User: Which surface does this antibody Fv cover on its target, a SnoaL-like domain-containing protein from Sphingomonadaceae?

Target: MTVSGLTDREQIYDLKVRYGRAVDTYDTDLMRSCFTEGATWRYDPIGGEGQLMRGWDEFSIFWAQMQEPMQCTHQFTNFTFDIQGDDAAYSCLLLAQHWPRDADFAGGKVPLFTVGGRYDSRARRTKSGWRIYEHRETTLWECGEAGAIWGQSG

Starting antibody: VH: QVQLQESGPGLVKPSQTLSLTCTVSGGSANDIGVRDSWIRQPPGKGLEWIGVILLAGISFYSPSLKSRVSISWDTSKNQFSLKLSSVTPADTAVYYCARSYIGRNGKGEHYWGQGTMVTVSS VL: QSALTQPPSVSGTPGQSVTISCAGANNNIRRIRGVSWYQQLPGTAPKLMIYKDNKRSSGIPDRFSGSKSGNTASLTISGLQAEDEADYYCASLEYFFTVVFGTGTKLTVL

A model of the two together, with the target as the first chain:
């Protein structure tokens, strides 16, 4: 949907906000709506390089395994944009908090896992609006208990 | 109960491709948190993780082996396979397949095959 | 990828407690997490003892316990028994789906 009166910068910002809502609510249809059909995803760990995923079929399996055990919030700041016609590169910083889906807040003991990261991504204007076609997240720092969420179960 | 069984040749010549298959019985095909792995253990040495396939075919590998390894799933036979190319005698090991889970408690990596010895020799 | 560091061997007498350590690299790049412990009897496949740092697998006696402090995990076996003599491996989640094993520790019951 085209929003009258928004600049391309503002529209790409809104696209990233939609991505954040999709990940924070585990909304698969909303997540898919953020990307072009042939998009690529890469998640680089600290000091390393992540494996490239191509197309929704590969990403959706990864995403479901990451999302199923957790709840989270993602906050994005410090955007930069390089917009050239119907193509754009953007970056932003990430602060994300994660905790187990079965966490007991009433018991007062919630293992938290925090990521500080950076997105370096590319988007393209389509008939339906701007969509991400190259999605790269780099973890810059982390702390807490990732294993409580994604560790092997027994 | 989930059971895993490795199969494949016990002897492979240098420079060839080692090919092993793990047959899974008693498991649910729709368990979204399932991770199916290959692990090896050279004689007298420790365990080395090779890689994992998530159900529906996305695989992740040990960085030291990723240029030579692939892991794939065959839904029709409920099997996943290891291919390791350009083998040398250093690839001689007992090879294990295993199934583990993430997320929910009460499922574990206690599902290991018995292991199969593969010798790489002329 | 660096294996996690474990002592090559540990020994104890029946009834005592022993602790096996498992240390990640001291480079501040990545911490150990989601630590599992495996027992391997001679000629057999490894058996999961502890997962998610400190949870016992089904059927594992409570004299086996796991803990983690900083970038070091520990397996503690209290009330040591002759049947505990085995090789022990830790494992950690390294990347999203990659795993690294420790170097292994031979436990001898004297």
């Amino acid at each position: 949907m085209t929003v009258s009166g928004l600049t391309d910068r503002e529209q790409i910002y809104d696209l990233k906000v939609r991505y954040g809502r999709a990940v924070d609510t585990y909304d698969t249809d909303l997540m898919r709506s953020c990307f072009t059909e042939g998009a690529t995803w890469r998640y680089d760990p600290i000091g390393g390089e992540g494996q490239l995923m191509r197309g929704w079929d590969e990403f959706s399996i990864f995403w479901a395994q990451m999302q199923e055990p957790m709840q989270c919030t993602h906050q994005f700041t410090n955007f930069t944009f390089d917009i050239q016609g119907d193509d754009a590169a953007y970056s932003c910083l990430l602060l994300a908090q994660h905790w187990p889906r079965d966490a007991d807040f009433a018991g007062g003991k919630v293992p938290l896992f925090t990521v500080g990261g950076r997105y370096d991504s590319r988007a393209r204007r389509t008939k339906s609006g701007w969509r991400i076609y190259e999605h790269r997240e780099t973890t810059l720092w982390e702390c807490g208990e990732a294993g409580a969420i994604w560790g092997q179960s027994g | 109960q989930v059971q895993l069984q490795e199969s494949g040749p016990g002897l492979v010549k240098p420079s060839q491709t080692l090919s092993l298959t793990c047959t899974v019985s008693g498991g649910s095909a729709n368990d979204i948190g399932v991770r199916d792995s290959w692990i090896r253990q050279p004689p007298g040495k420790g365990l080395e993780w090779i890689g994992v396939i998530l159900l529906a075919g996305i695989s992740f590998y040990s960085p030291s082996l990723k240029s030579r390894v692939s892991i794939s799933w065959d839904t029709s036979k409920n099997q996943f396979s290891l291919k390791l190319s350009s083998v040398t005698p250093a690839d001689t090991a007992v090879y294990y397949c295993a199934r583990s889970y993430i997320g929910r408690n009460g499922k574990g990596e206690h599902y290991w095959g018995q292991g199969t010895m593969v010798t790489v020799s002329s | 990828q660096s294996a996690l560091t474990q002592p090559p061997s540990v020994s104890g007498t029946p009834g005592q407690s022993v602790t096996i350590s498992c240390a990640g690299a001291n480079n501040n790049i990545r911490r150990i997490r989601g630590v599992s412990w495996y027992q391997q009897l001679p000629g057999t496949a490894p058996k999961l003892m502890i997962y998610k740092d400190n949870k016992r697998s089904s059927g594992i006696p409570d004299r086996f316990s796991g803990s983690k402090s900083g970038n070091t995990a520990s397996l503690t076996i209290s009330g040591l028994q002759a049947e505990d003599e085995a090789d022990y491996y830790c494992a950690s989640l390294e990347y999203f789906f990659t795993v690294v094993f420790g170097t292994g520790t031979k436990l001898t019951v004297l």

Reply: It covers the helix around Ile61 to Met66, the nearby stretch from Tyr43 to Met53, and the C-terminal tail from Glu142 onward. All structures and binding changes here are computed, not measured. Antibody residues are marked HC (heavy chain) or LC (light chain) and numbered sequentially along each; unmarked residues are the target's.

User: HC Ile58 rests against Met53, Glu58 and Ile61, while HC His110 has no lasting contact. Does HC Ile58Leu + HC His110Asn weaken binding?

Reply: No, it is predicted to strengthen it, making this the current lead. The leucine also reaches Phe62, the asparagine meets Gly154, and LC Lys52 gains a hydrogen bond to Ala148's backbone. Leucine's branching may suit this largely hydrophobic patch, though either mutation could be responsible.

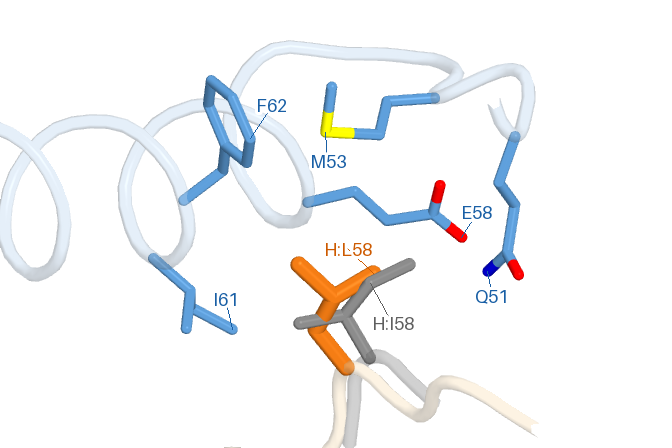
HC Ile58Leu beside Met53, Glu58, Ile61 and Phe62, with the old side chain gray, the new orange and target residues blue. These views use one predicted model apiece and draw its polar contacts as dashes; the text counts only contacts that most of the models share.

User: LC Leu93 touches Trp150, and LC Tyr95 touches Pro45. Is binding tighter, looser or the same with LC Leu93Met + LC Tyr95Ile?

Reply: Looser, by prediction. Both contacts persist and methionine adds Ala146, so the contacts don't explain the loss.

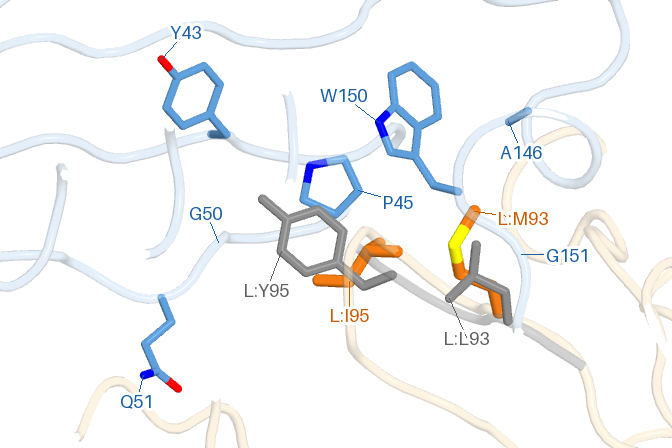
LC Leu93Met + LC Tyr95Ile near Pro45, Ala146 and Trp150.

User: HC Gly108 shares a backbone hydrogen bond with Ser153; LC Lys52 bonds to Ala148 and lies along Gly151 to Ser153. Does HC Gly108Ser + LC Lys52Arg hold on as well?

Reply: No, the modelled hold is weaker. Serine only grazes Gly154, and arginine bonds to Gly151's backbone instead. Losing the original hydrogen bonds may loosen the tail.

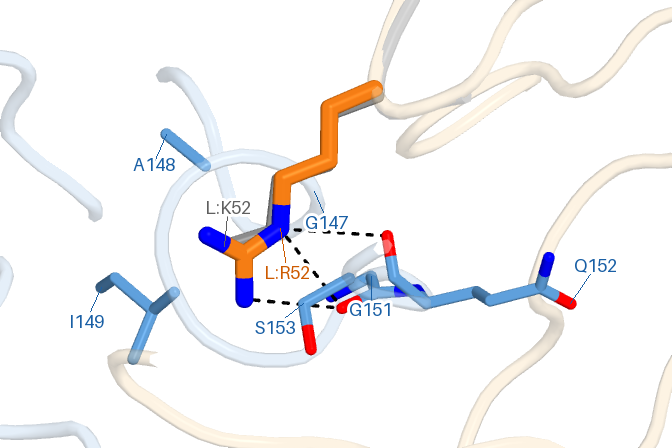
LC Lys52Arg near Ala148, Gly151 and Gln152.

User: HC Phe60 leans on Gln51, and LC Gly34 skims Gly147 and Gly151. Where does HC Phe60Val + LC Gly34Ser stand against the current lead?

Reply: Far behind in predicted binding. Valine loses Gln51, serine makes only glancing contacts, and several HC contacts with the helix disappear. The aromatic ring may help seat the heavy chain, but its effect isn't isolated.

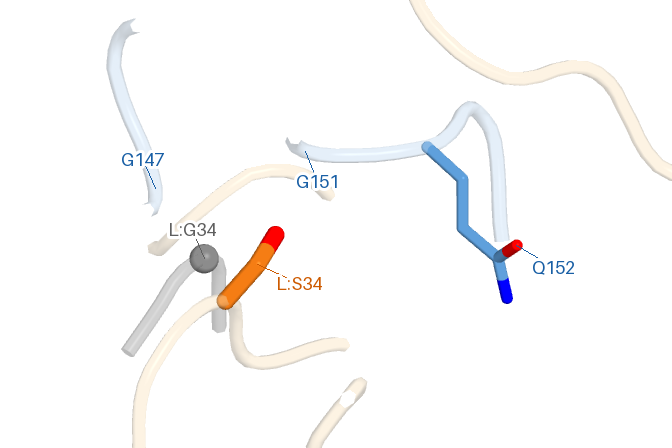
LC Gly34Ser beside Gly147, Gly151 and Gln152.

User: HC Leu54 sits against Ile61 and Gln65, while LC Ile29 brushes Ile46. Would you expect HC Leu54Phe + LC Ile29Gly to destabilise the complex?

Reply: Yes, severe destabilisation is predicted. The antibody shifts, phenylalanine meets Met66, glycine has no stable partner, and HC Val34 loses its backbone bond to Gln65. The ring may be too bulky for the original fit.

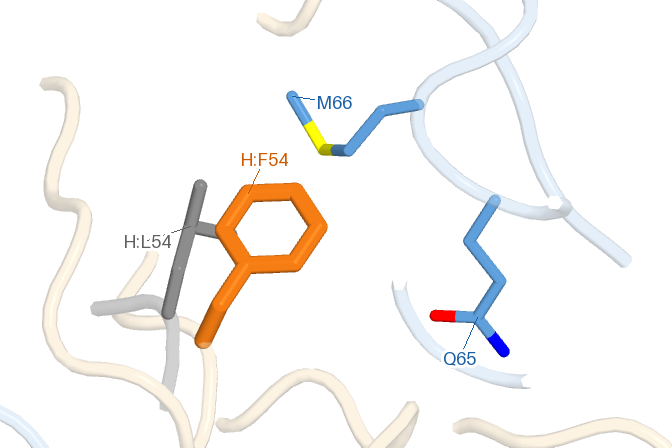
HC Leu54Phe near Gln65 and Met66, with the old binder overlaid on the new pose.

User: HC Arg35 hydrogen-bonds to Gln65. What is the expected affinity change for HC Arg35Gln?

Reply: A predicted increase, so it joins the current lead. Glutamine bonds to Gln152 instead, and HC Phe60 reaches Phe62, although some backbone bonds elsewhere vanish. A shorter, neutral side chain may fit better between helix and tail.

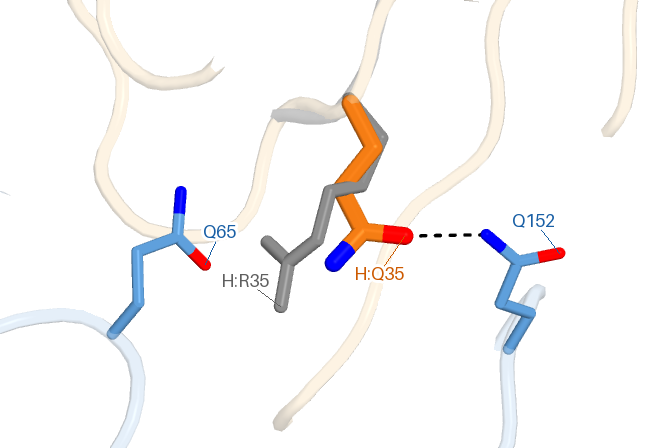
HC Arg35Gln with Gln65 and Gln152.

User: LC Arg33 forms a salt bridge with Glu142 and touches Ala146; LC Phe97 covers Phe62, Gln65 and Met66. Does LC Arg33Phe + LC Phe97Leu weaken binding?

Reply: Yes, in the prediction it does. The new phenylalanine keeps only Ala146, leucine keeps only Met66, and LC Lys68 loses its salt bridge with Glu145. Both charge pairing and helix coverage probably suffer.

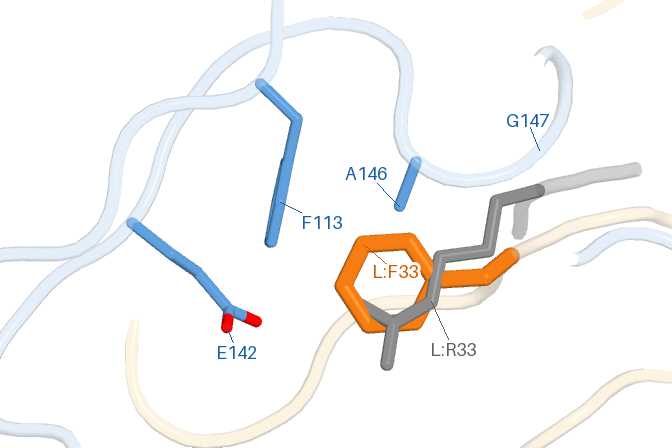
LC Arg33Phe near Glu142 and Ala146.

User: HC Leu58 spans Met53, Glu58, Ile61 and Phe62, sharing Phe62 with LC Phe97. What is your verdict on HC Leu58Met + LC Phe97Ser: tighter, looser or the same?

Reply: Much looser, as computed. No reliable binding arrangement emerges, so the new contacts are unknown. Replacing a ring with small, polar serine plausibly removes important packing, though methionine may contribute.

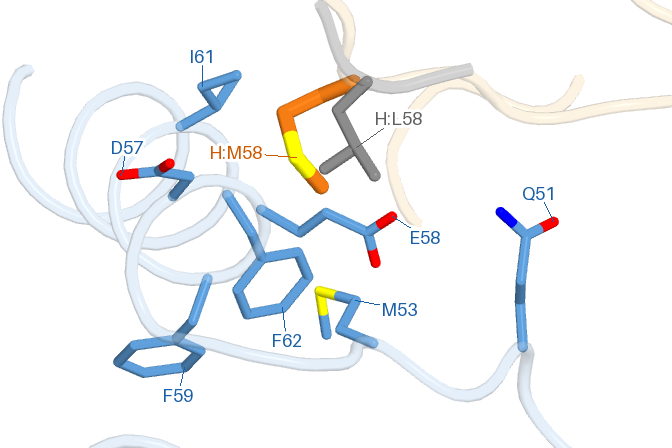
HC Leu58Met near Met53, Ile61 and Phe62, with the variant overlaid on the earlier pose.

User: HC Gly33 grazes Gln65, and HC Leu55 contacts Ile61. Does HC Gly33Leu + HC Leu55Gly still hold the target as well?

Reply: Yes, and even better by prediction, so both enter the current lead. The new leucine lies against Ala64 and Glu68, while glycine skims the helix. HC Ile32 picks up Ile61, and its backbone and HC Gln35 both bond to Gln65. Redistributing bulk may let these loops settle more snugly.

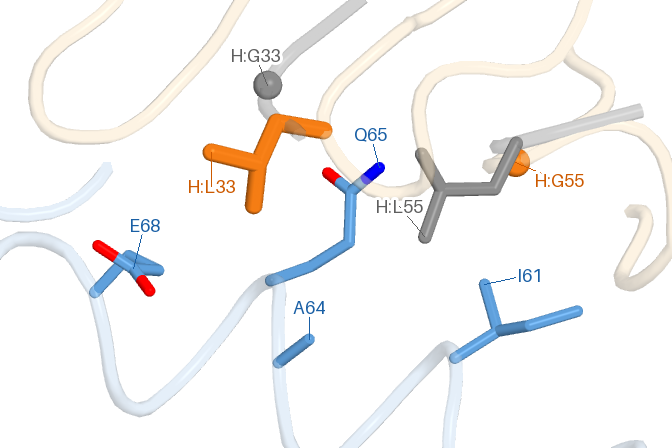
HC Gly33Leu + HC Leu55Gly along Ile61, Ala64, Gln65 and Glu68.

User: HC Gln35 now bonds to Gln65, and LC Lys52 touches Gly151. Where does HC Gln35Phe + LC Lys52Phe stand?

Reply: Far behind the current lead in modelled binding, with no trustworthy placement to inspect. Rigid rings that lack hydrogen-bonding groups may suit these polar surroundings poorly.

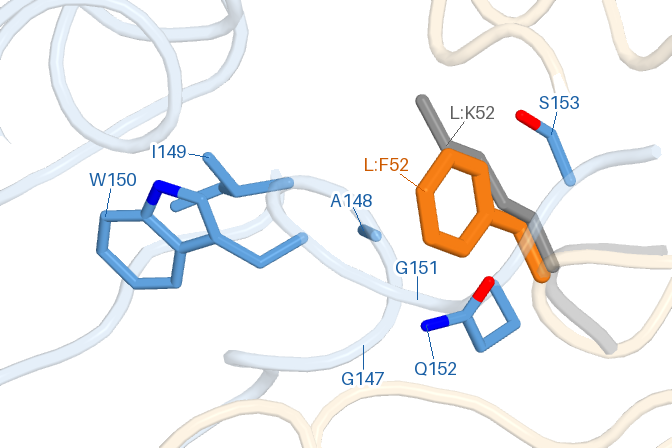
LC Lys52Phe near Gly151 and Gln152, with the variant overlaid on the earlier pose.

User: HC Gly57 lightly contacts Glu58 and Ile61. Would HC Gly57Leu destabilise the complex?

Reply: No, predicted stability stays about the same, and the current lead stands. Leucine packs against Asp57, Glu58 and Ile61, but HC Phe60 loses Phe62, perhaps cancelling the gain.

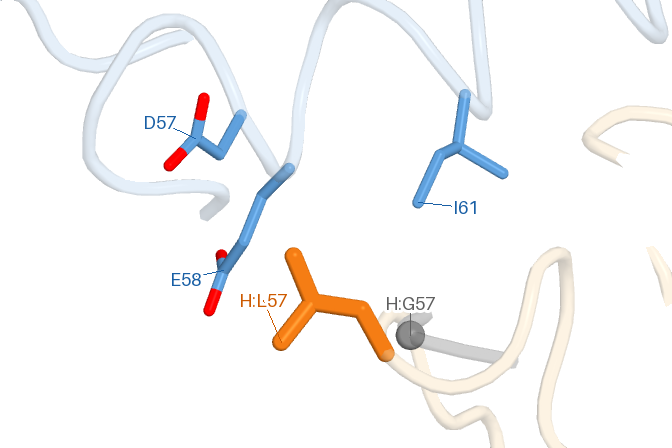
HC Gly57Leu beside Asp57, Glu58 and Ile61.

User: LC Gly34 skims Gly147, Gly151 and Gln152, while LC Leu93 meets Trp150. What affinity change is expected for LC Gly34Thr + LC Leu93Ile?

Reply: None to speak of is predicted, so neither is kept. Threonine contacts Gly147 and Gly151 and bonds to Trp150's backbone, while isoleucine trades Trp150 for Gln152. HC Phe60 again loses Phe62, so gains and losses may balance.

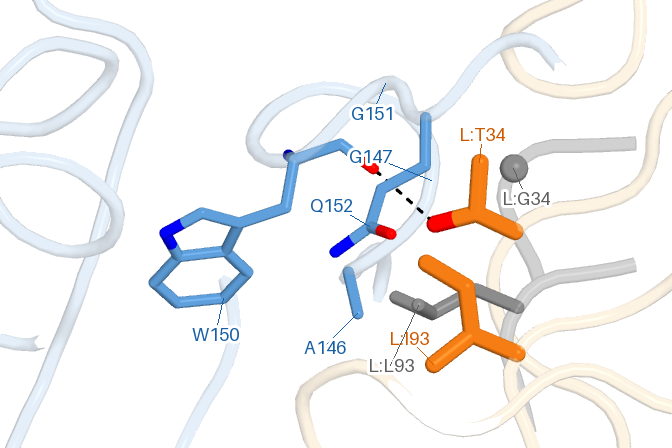
LC Gly34Thr + LC Leu93Ile near Gly147, Trp150, Gly151 and Gln152.

User: HC Leu33 rests on Ala64 and Glu68, and LC Leu93 on Trp150. Does HC Leu33Asn + LC Leu93Met hold on as well as before?

Reply: No, it is predicted to hold less well. Asparagine only brushes the helix, methionine has no consistent contact, and HC Arg104 approaches the similarly charged Arg101. Lost hydrophobic packing is a likely cause.

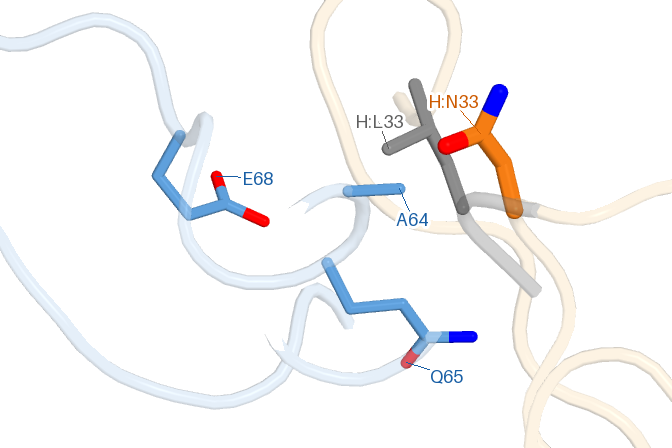
HC Leu33Asn beside Ala64, Gln65 and Glu68.

User: HC Tyr101 grazes Ser153 and Gly154, and framework residue LC Tyr51 contacts Ser153. Where does HC Tyr101Phe + LC Tyr51Ser stand?

Reply: Level with the current lead in computed binding, so it isn't adopted. The phenylalanine's backbone bonds to Ser153, and the new serine to the backbones of Gln152 and Gly154. These bonds may merely replace ones to water.

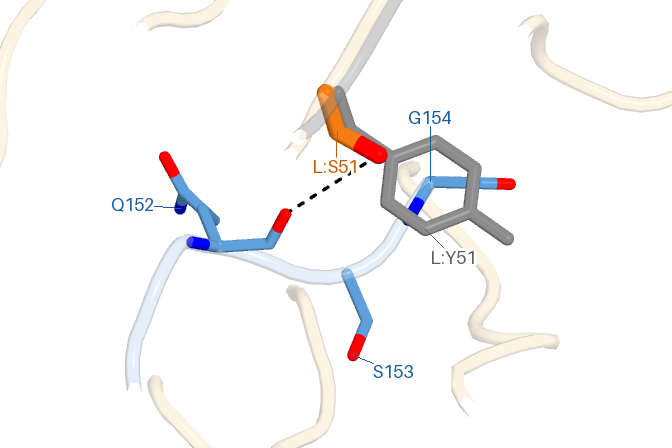
LC Tyr51Ser near Gln152, Ser153 and Gly154.

User: LC Ile29 touches Ile46, and LC Arg30 brushes Pro45 and Ile46. Would you expect LC Ile29Gly + LC Arg30Val to destabilise the complex?

Reply: No, modelled stability is essentially unchanged. Neither new residue keeps a contact, suggesting this edge contributes little. That also makes HC Leu54Phe the likelier culprit in the earlier trial containing LC Ile29Gly.

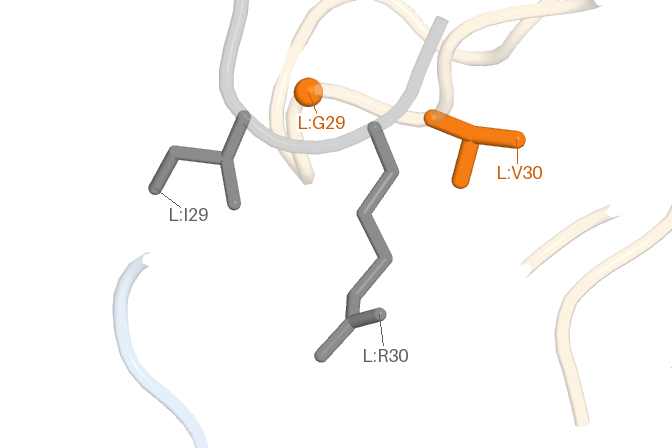
LC Ile29Gly + LC Arg30Val, with the old binder overlaid on the new pose.

User: Which design comes out best overall?

Reply: The one carrying HC Gly33Leu + HC Arg35Gln + HC Leu55Gly + HC Ile58Leu + HC His110Asn. It is predicted to bind far better than the start, with a confidently modelled interface.

Final antibody: VH: QVQLQESGPGLVKPSQTLSLTCTVSGGSANDILVQDSWIRQPPGKGLEWIGVILGAGLSFYSPSLKSRVSISWDTSKNQFSLKLSSVTPADTAVYYCARSYIGRNGKGENYWGQGTMVTVSS VL: QSALTQPPSVSGTPGQSVTISCAGANNNIRRIRGVSWYQQLPGTAPKLMIYKDNKRSSGIPDRFSGSKSGNTASLTISGLQAEDEADYYCASLEYFFTVVFGTGTKLTVL

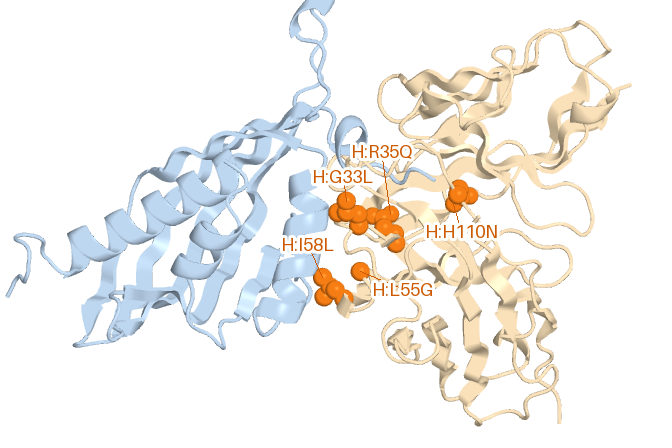
The final complex, with the target pale blue, the binder pale orange and mutated side chains as orange spheres.

User: What does this target want from a binder?

Reply: The predictions favor hydrophobic coverage of the helix: leucines at HC positions 33, 54 and 58, with HC Phe60, LC Phe96 and LC Phe97 around Phe62. Gln65 takes hydrogen bonds from the HC backbone and neutral HC Gln35, the only improvement isolated by a single mutation. Along the tail, they favor LC Leu93 against Trp150, and positive LC Arg33 and LC Lys68 opposite Glu142 and Glu145.

On the less certain evidence of paired mutations, they disfavor shrinking HC Phe60 or LC Phe97, making HC Leu33 polar, removing LC Arg33's charge, and introducing rings at HC Gln35, HC Leu54 or LC Lys52. Extra contacts alone do not reliably improve predicted binding.